# Fitting a helical minibinder to a DUF427 protein

The surface this binder covers is a patch of short strands and neighboring loops, where hydrophobic side chains and accessible backbone lie among charged residues, many of them acidic. It belongs to a DUF427 domain-containing protein from Phyllobacteriaceae. The 90-residue minibinder meets it mainly through its fourth and fifth helices.

Target sequence: MQPLAANSARHPGALTITPFNGTVTVRFSDAIVASTERAKVLHEEGHDPVFYIPFEDIYFDLLEKTNTTRRSPSKGTASYWRVHAVGGSADDFMWAYETPDTPAKAIARHGAFDPDKARIDADPAEDKRHTPHIPE

Starting binder: MRLTEAEARRLVAREIIAKIEERPEVVEEIREEFGDGWRELIRAMLAQAPDAEVEEVARIAGGDPTLADFQQVKFLMRLFVMRMRRRAAQ

In silico complex, binder last:
Amino acid sequence: MQPLAANSARHPGALTITPFNGTVTVRFSDAIVASTERAKVLHEEGHDPVFYIPFEDIYFDLLEKTNTTRRSPSKGTASYWRVHAVGGSADDFMWAYETPDTPAKAIARHGAFDPDKARIDADPAEDKRHTPHIPE
Amino acid sequence: MRLTEAEARRLVAREIIAKIEERPEVVEEIREEFGDGWRELIRAMLAQAPDAEVEEVARIAGGDPTLADFQQVKFLMRLFVMRMRRRAAQ
């Protein structure tokens, strides 16, 4: 979820960041913009969970940082990036808290993506670590 | 019988390598960035990559790849190299 304009009264300190066990892939048009096995999920009371992807797993060649910023009371100031691909572009496609406030420090150097503009596919890990081809 | 997952991944690797080899300028870009072992790097990548990345390479190889498509393949190769380095440092 993008930072909300709403202030203070709904911020009880209920912000939780946990690792996602599985893969997350972000596409714009047909291009992969990010692919990670190390996503984090930010849970905030009253909001849908948001994937945050390490910068190392993001294809920044498709992204252009812009001058747009938005303030979140719980997380700090978000910076925004535009995406460019063969099929077009989209503003405010990704955001990140470059100097996050203390409750959000775990998502430093992670990007989140607008679900109305990005195709975000999450594939939770299954127990596929059983020994292959053991006949019964 | 149908292909196993491993056999399917090897087929995708063979197909994308063939598409790259049709374009000498793409071969040279990849060799310059990844070295002379780039074919084996692609085989290793596809053997180990998440399903979504394999599906993307399969779509590229199954069509008529553009230069932008080959840039996507290079990004996926860089991701794989970075993952290998990260695992080796642990």
């Amino acid at each position: 979820m993008q930072p909300l304009a709403a202030n203070s009264a709904r911020h009880p300190g209920a912000l939780t960041i946990t690792p996602f066990n599985g893969t997350v892939t972000v596409r714009f048009s047909d291009a992969i913009v990010a692919s990670t096995e190390r996503a984090k999920v930010l849970h905030e009371e009253g909001h849908d969970p948001v994937f945050y992807i390490p910068f190392e797993d993001i294809y920044f060649d498709l992204l252009e940082k812009t001058n747009t910023t938005r303030r979140s009371p719980s997380k700090g100031t978000a910076s925004y990036w535009r995406v460019h691909a063969v099929g077009g572009s989209a503003d405010d496609f990704m955001w990140a808290y470059e100097t996050p406030d203390t409750p959000a420090k775990a998502i430093a150097r992670h990007g989140a993506f607008d679900p109305d503009k990005a195709r975000i596919d999450a594939d939770p890990a299954e127990d596929k670590r059983h020994t292959p081809h053991i006949p019964e | 019988m149908r292909l196993t997952e491993a056999e399917a991944r090897r087929l995708v690797a063979r197909e994308i390598i063939a598409k790259i080899e049709e374009r000498p300028e793409v071969v040279e870009e990849i060799r310059e960035e990844f070295g002379d072992g780039w074919r084996e790097l692609i085989r290793a990548m596809l053997a180990q990559a998440p399903d979504a990345e394999v599906e993307e390479v399969a779509r590229i190889a199954g069509g008529d790849p553009t230069l932008a498509d080959f840039q996507q393949v290079k990004f996926l190769m860089r991701l794989f190299v970075m993952r290998m380095r990260r695992r080796a440092a642990q």

All structures and binding outcomes here are computed, and none has been measured. Each design mutates the running best, initially the starting binder, and is compared with it.

## The hydrophobic patch under helix 5

Problem: With F75Q, does the binder become less sticky toward the target?

Solution: Yes, it is predicted to be far less sticky. The binder's Phe75, on helix 5, rests against target Ile58 and Tyr59. With glutamine there, no reliable bound arrangement emerges. A flexible, polar amide is probably a poor substitute for an aromatic ring against these hydrophobic neighbors.

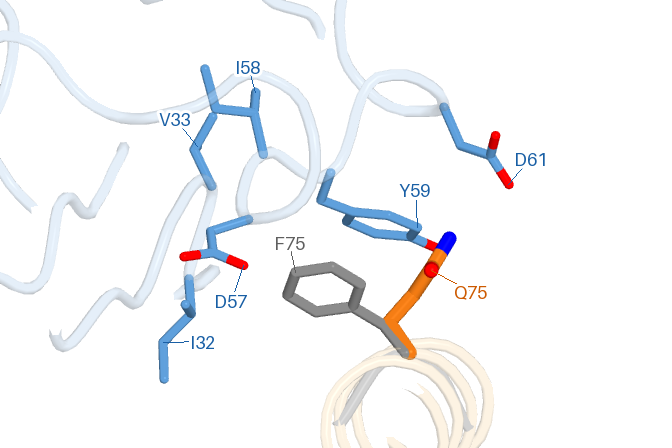
F75Q overlaid on the earlier pose, with the old side chain gray, the new one orange, and target residues including Ile58 and Tyr59 blue. Throughout, dashed lines are the polar contacts of just the one model drawn; the text follows the consensus of the predictions, so the two can differ.

Problem: Does the binder bind the target better with Q72W?

Solution: No, predicted binding is far worse. Gln72 on helix 5 lies against target Ala31 and Ile32 and hydrogen-bonds to the Ile32 backbone. The tryptophan design cannot be placed confidently, suggesting that a bulky ring fits poorly where the slim amide sits.

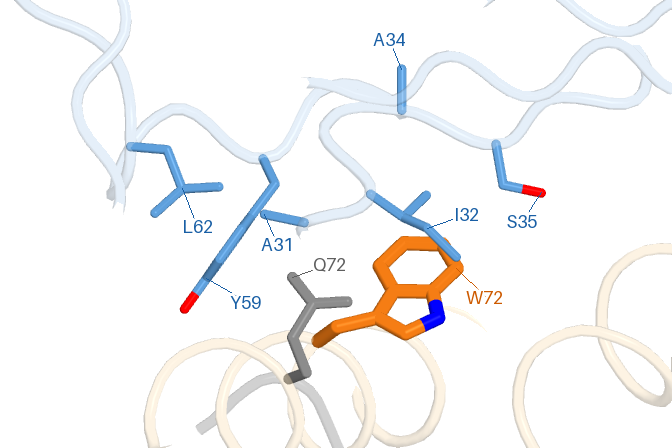
Q72W beside target Ala31, Ile32 and Tyr59.

Problem: Say whether Q71V raises binding.

Solution: It doesn't; it lowers predicted binding. Gln71 on helix 5 only grazes target Tyr59, whereas valine packs against it. The binder's Ala52 also gains a backbone hydrogen bond to target Arg27. These added contacts do not explain the decline.

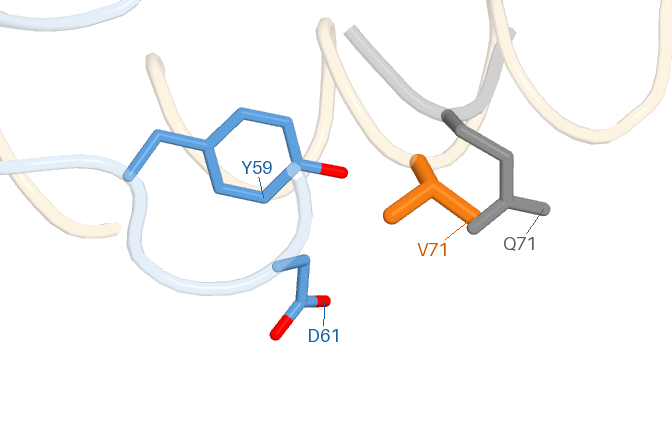
Q71V beside target Tyr59 and Asp61.

## Across the faces of helices 4 and 5

Problem: Do A52R, Q71I and L76E together weaken or strengthen binding?

Solution: They weaken predicted binding sharply. Originally, Ala52 on helix 4 sits against target Thr25, while binder Gln71 and Leu76 brush target Tyr59 and Ile32, respectively. The variant has no dependable placement. Glutamate beside hydrophobic Ile32 may be costly, but no single mutation can be blamed.

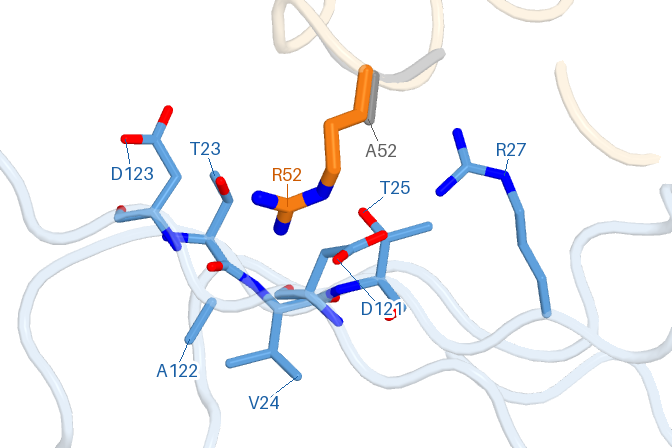
A52R overlaid on the earlier pose, near target Thr25, Asp121 and Asp123.

Problem: What is the binding consequence of Q72R, L76E and M82L?

Solution: Greatly reduced binding is predicted. These helix 5 mutations replace Gln72, with its bond to the target backbone, Leu76 near target Ile32, and Met82 against target Glu56. The model finds no convincing complex. New charges around Ile32 are a plausible cause, though their effect is not isolated.

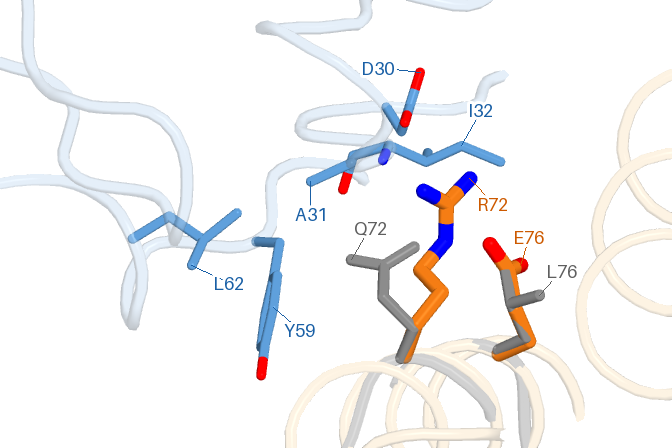
Q72R and L76E overlaid on the earlier pose, near target Ala31, Ile32 and Tyr59.

Problem: With F75M, L76Y and L79T, does the binder become less sticky?

Solution: Yes, much less sticky, by prediction. The middle of helix 5 loses its ring against target Ile58 and Tyr59, gains bulk near Ile32, and trades the leucine on target Asp57 for threonine. Its placement becomes uncertain. Disturbed packing could contribute, as could threonine's weaker preference for helices.

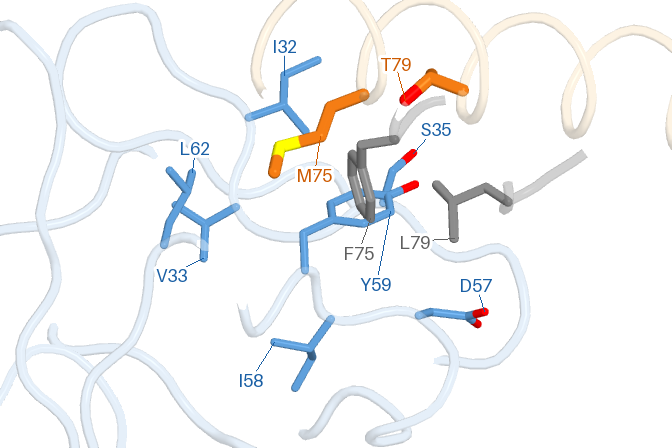
F75M and L79T beside target Asp57, Ile58 and Tyr59.

Problem: Does the binder bind better with A68G, F75Y and L76F?

Solution: No, it is expected to bind worse. On helix 5, Gly68 gives up alanine's faint touch on target Val86. Tyr75 still meets target Tyr59 and hydrogen-bonds to the backbone of Ser35 and Asp57, but no longer packs against Ile58. Phe76 settles onto target Ile32, while binder Gln72 loses its packing against Ala31 and Ile32. The new contacts may not repay those lost.

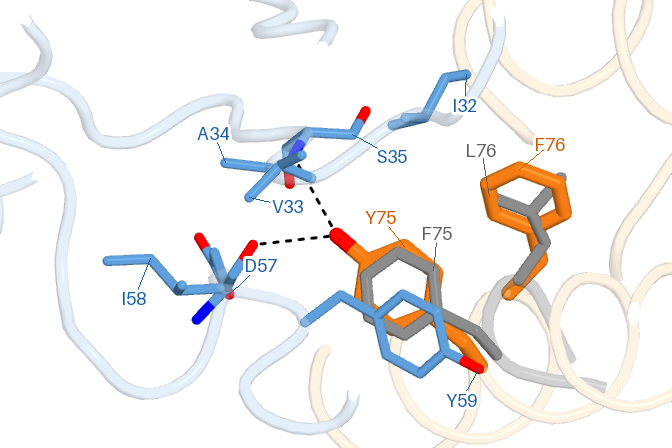
F75Y and L76F beside target Ile32, Ser35, Asp57 and Tyr59.

Problem: Say whether combining A52E, Q71I and F75W raises binding.

Solution: It doesn't; computed binding falls steeply. The mutations alter the binder's contact with target Thr25 and its positions facing Tyr59, leaving no trustworthy bound structure. Tryptophan may be too large for the phenylalanine site, and Glu52 may repel target Asp121 and Asp123, but these effects cannot be separated.

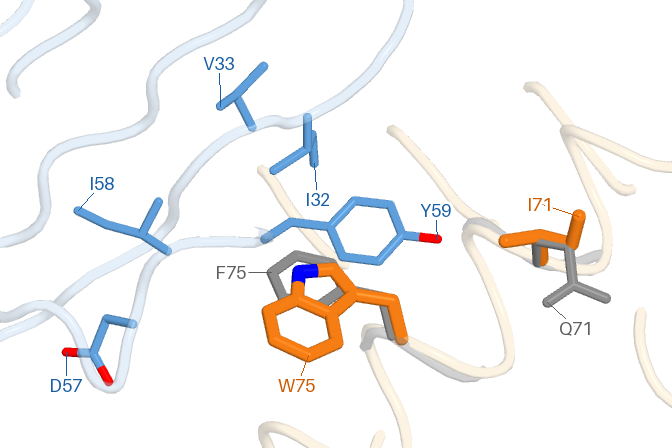
F75W and Q71I overlaid on the earlier pose, near target Ile58 and Tyr59.

## Around the acidic edges

Problem: Does L79N weaken or strengthen binding to the target?

Solution: It weakens modelled binding. Leu79 on helix 5 leans on target Asp57, whereas asparagine hydrogen-bonds to the target's Ser35 backbone. The binder's Arg83 shifts its own bond from that backbone to the serine side chain. Binder Glu55 gains a salt bridge to target Arg27, and Leu76 takes over from Gln72 in packing against target Ile32. The original packing seems worth more than these replacements.

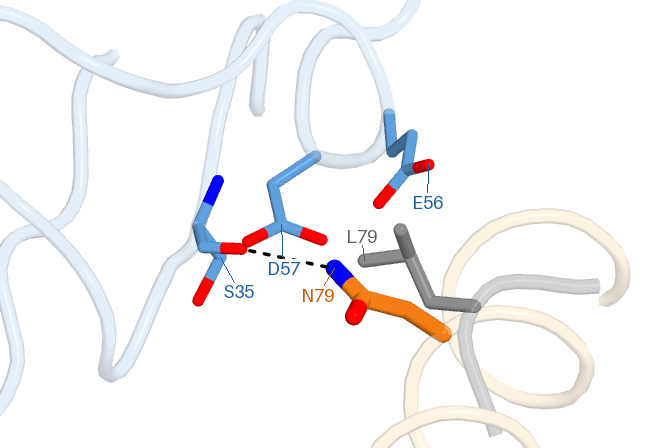
L79N beside target Ser35, Glu56 and Asp57.

Problem: What do M1S, A52K and M82R together mean for binding?

Solution: Enhanced binding is predicted, and all three mutations enter the running best. On helix 4, Lys52 keeps alanine's contact with target Thr25, reaches Asp121 and forms a salt bridge with Asp123. On helix 5, Arg82 preserves methionine's packing against target Glu56 and adds a hydrogen bond to its backbone. The binder's first residue makes no lasting contact before or after. Long, positive side chains plausibly suit these acidic edges, although the credit belongs to the combination.

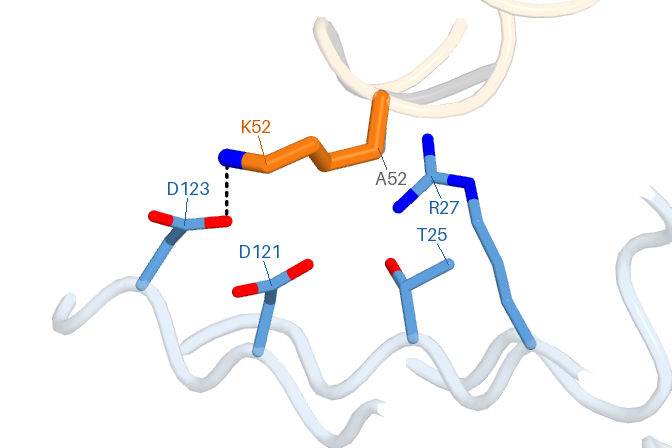
A52K beside target Thr25, Arg27, Asp121 and Asp123.

Problem: With E56L, F75H and L79I, does the binder become less sticky?

Solution: Yes, its predicted grip is far weaker. In the running best, binder Glu56 on helix 4 touches target Ile32, while Phe75 and Leu79 cover the target loop from Asp57 to Tyr59. The variant finds no clear seat. Histidine's smaller, more polar ring may cover that loop poorly, though either companion mutation could also matter.

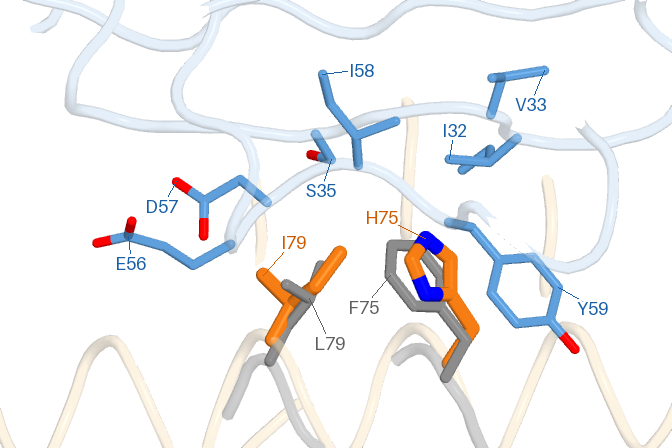
F75H and L79I beside target Asp57, Ile58 and Tyr59.

Problem: Does the binder bind better with R59Q, F75L and R86E?

Solution: No, far worse in the prediction. Before mutation, binder Arg59 on helix 4 skims target Asp30, and Arg86 on helix 5 forms salt bridges with target Glu56 and Asp57 despite lying against positive Arg38. Afterward, the complex is too uncertain to read. Reversing the charge at position 86 could turn those bridges into repulsion, while Leu75 offers no ring to target Tyr59.

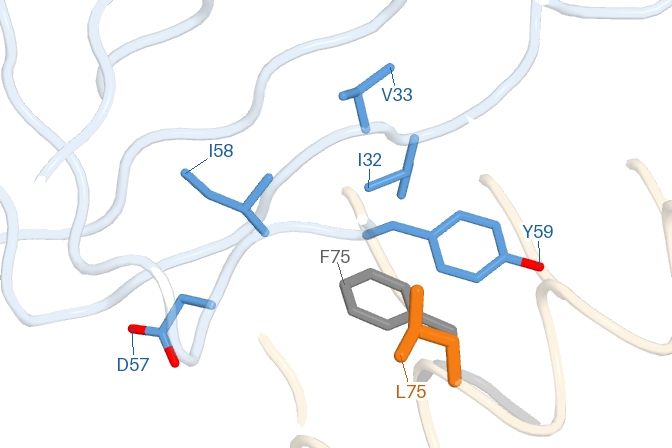
F75L overlaid on the earlier pose, near target Ile32, Ile58 and Tyr59.

## The target strand at Ala31 and Ile32

Problem: Say whether E56H raises binding.

Solution: It does in the prediction, and E56H joins the running best. Histidine on helix 4 rests against target Ile32, as glutamate does. Elsewhere, binder Phe75 gains contact with target Asp57, and binder Arg59 comes close to the similarly charged target Arg27. The contacts offer no clear explanation. A mostly neutral ring may suit hydrophobic Ile32 and nearby Asp30 better than a negative charge does.

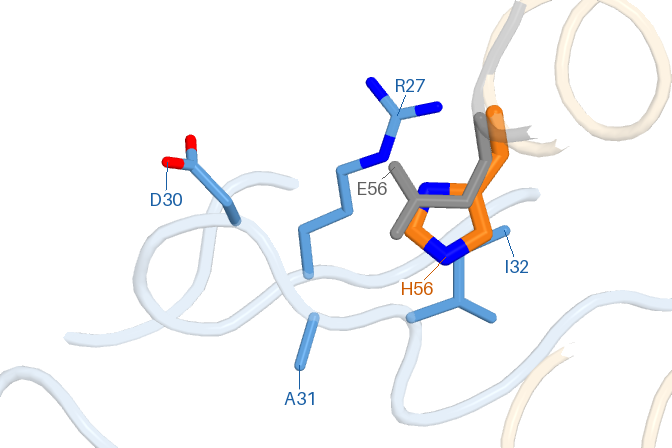
E56H beside target Arg27, Asp30, Ala31 and Ile32.

Problem: Does Q72K weaken or strengthen binding?

Solution: It weakens computed binding greatly. In the running best, Gln72 touches target Ala31, Ile32 and Tyr59 and hydrogen-bonds to the Ile32 backbone. Lysine retains only Tyr59. Other binder contacts go too: the backbone hydrogen bond from Lys52 to target Arg27, Leu79's packing against target Ser35, and Arg83's salt bridge with target Glu37. Glutamine may therefore help position both helices.

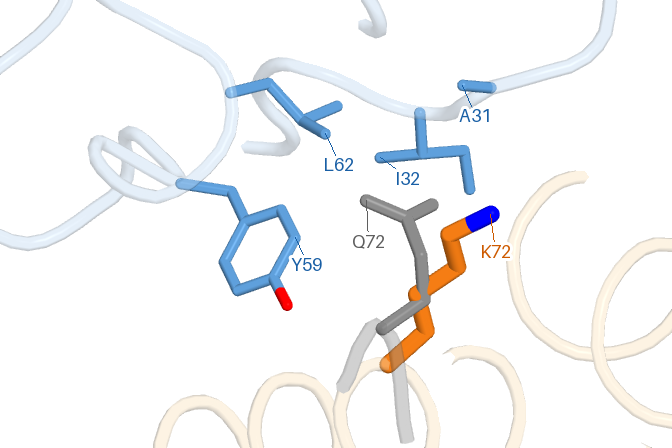
Q72K beside target Ala31, Ile32, Tyr59 and Leu62.

Problem: What is the binding consequence of Q72W in this running best?

Solution: Predicted binding is greatly reduced, as it is in the starting binder. This time the contacts can be read: tryptophan keeps the backbone bond to target Ile32 and packs against Ile32 and Tyr59, but loses Ala31. Binder Lys52 trades its backbone hydrogen bond to target Arg27 for packing, Arg59 moves away from Arg27, and Arg83 loses its bond to the target's Ser35 backbone. Preserving the local hydrogen bond is apparently not enough, perhaps because the larger ring shifts the binder.

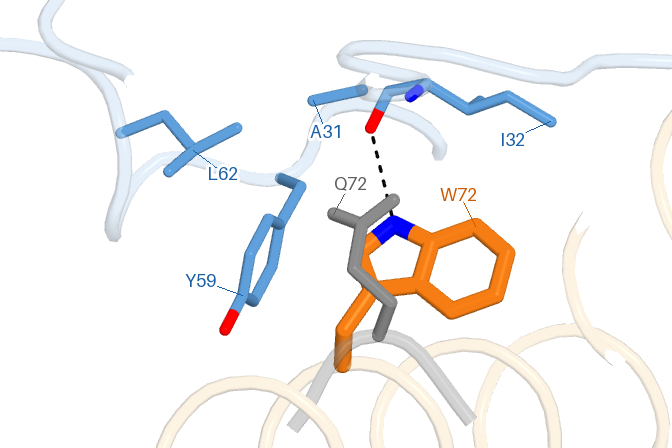
Q72W beside target Ala31, Ile32, Tyr59 and Leu62.

Problem: With K52N, Q72F and F75I, does the binder become less sticky?

Solution: Yes, it is expected to be far less sticky. No credible bound arrangement emerges, so chemistry offers the only clues. Asn52 lacks the charge for a salt bridge with target Asp123, the Phe72 side chain cannot hydrogen-bond to target Ile32, and Ile75 has no ring to lay against the target's Asp57–Tyr59 loop. Any of these could contribute.

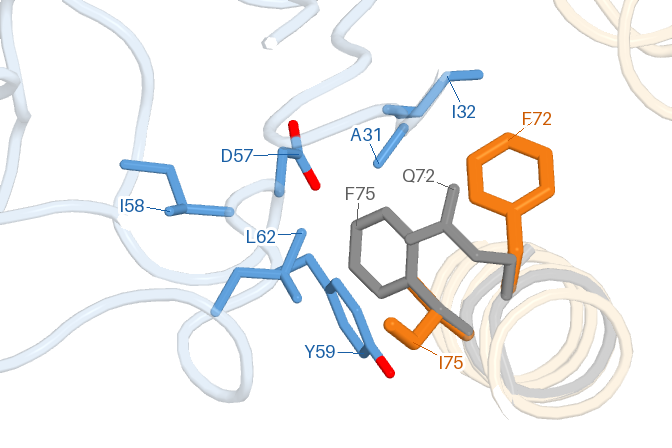
F75I and Q72F overlaid on the earlier pose, near target Ala31, Ile32, Ile58 and Tyr59.

## The whole interface

The best design overall carries M1S, A52K, E56H and M82R. It has a confidently modelled interface and is predicted to bind far better than the starting binder.

Final binder: SRLTEAEARRLVAREIIAKIEERPEVVEEIREEFGDGWRELIRAMLAQAPDKEVEHVARIAGGDPTLADFQQVKFLMRLFVRRMRRRAAQ

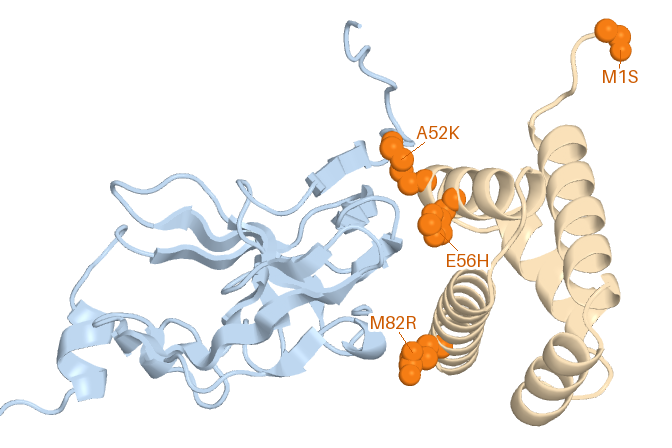
The final complex, with the target pale blue, the binder pale orange, and side chains that differ from the start as orange spheres.

At the center, the predictions favor keeping the binder's Gln72 and Phe75: a slim, neutral amide for the target's Ala31–Ile32 strand and a plain aromatic ring for its Asp57–Tyr59 loop. Every design replacing either fares worse, although most replacements of Phe75 come with other mutations. Nearby in the binder, leucine is preferred to asparagine at 79, and glutamine to valine at 71.

At the edges, the predictions favor long, positive side chains, with Lys52 reaching target Asp123 and Arg82 meeting target Glu56, though these two are only assessed together. Binder Arg83 and Arg87 also form salt bridges with target Glu37. On helix 4, Glu53 hydrogen-bonds to target Ser35, and histidine is favored over glutamate at 56, against target Ile32.

The predictions argue against bulk or positive charge at binder position 72 and against a polar amide at 75. More tentatively, they discourage glutamate at 52, 76 and 86, each seen only in combinations. They also caution against adding hydrogen bonds at the expense of the central packing.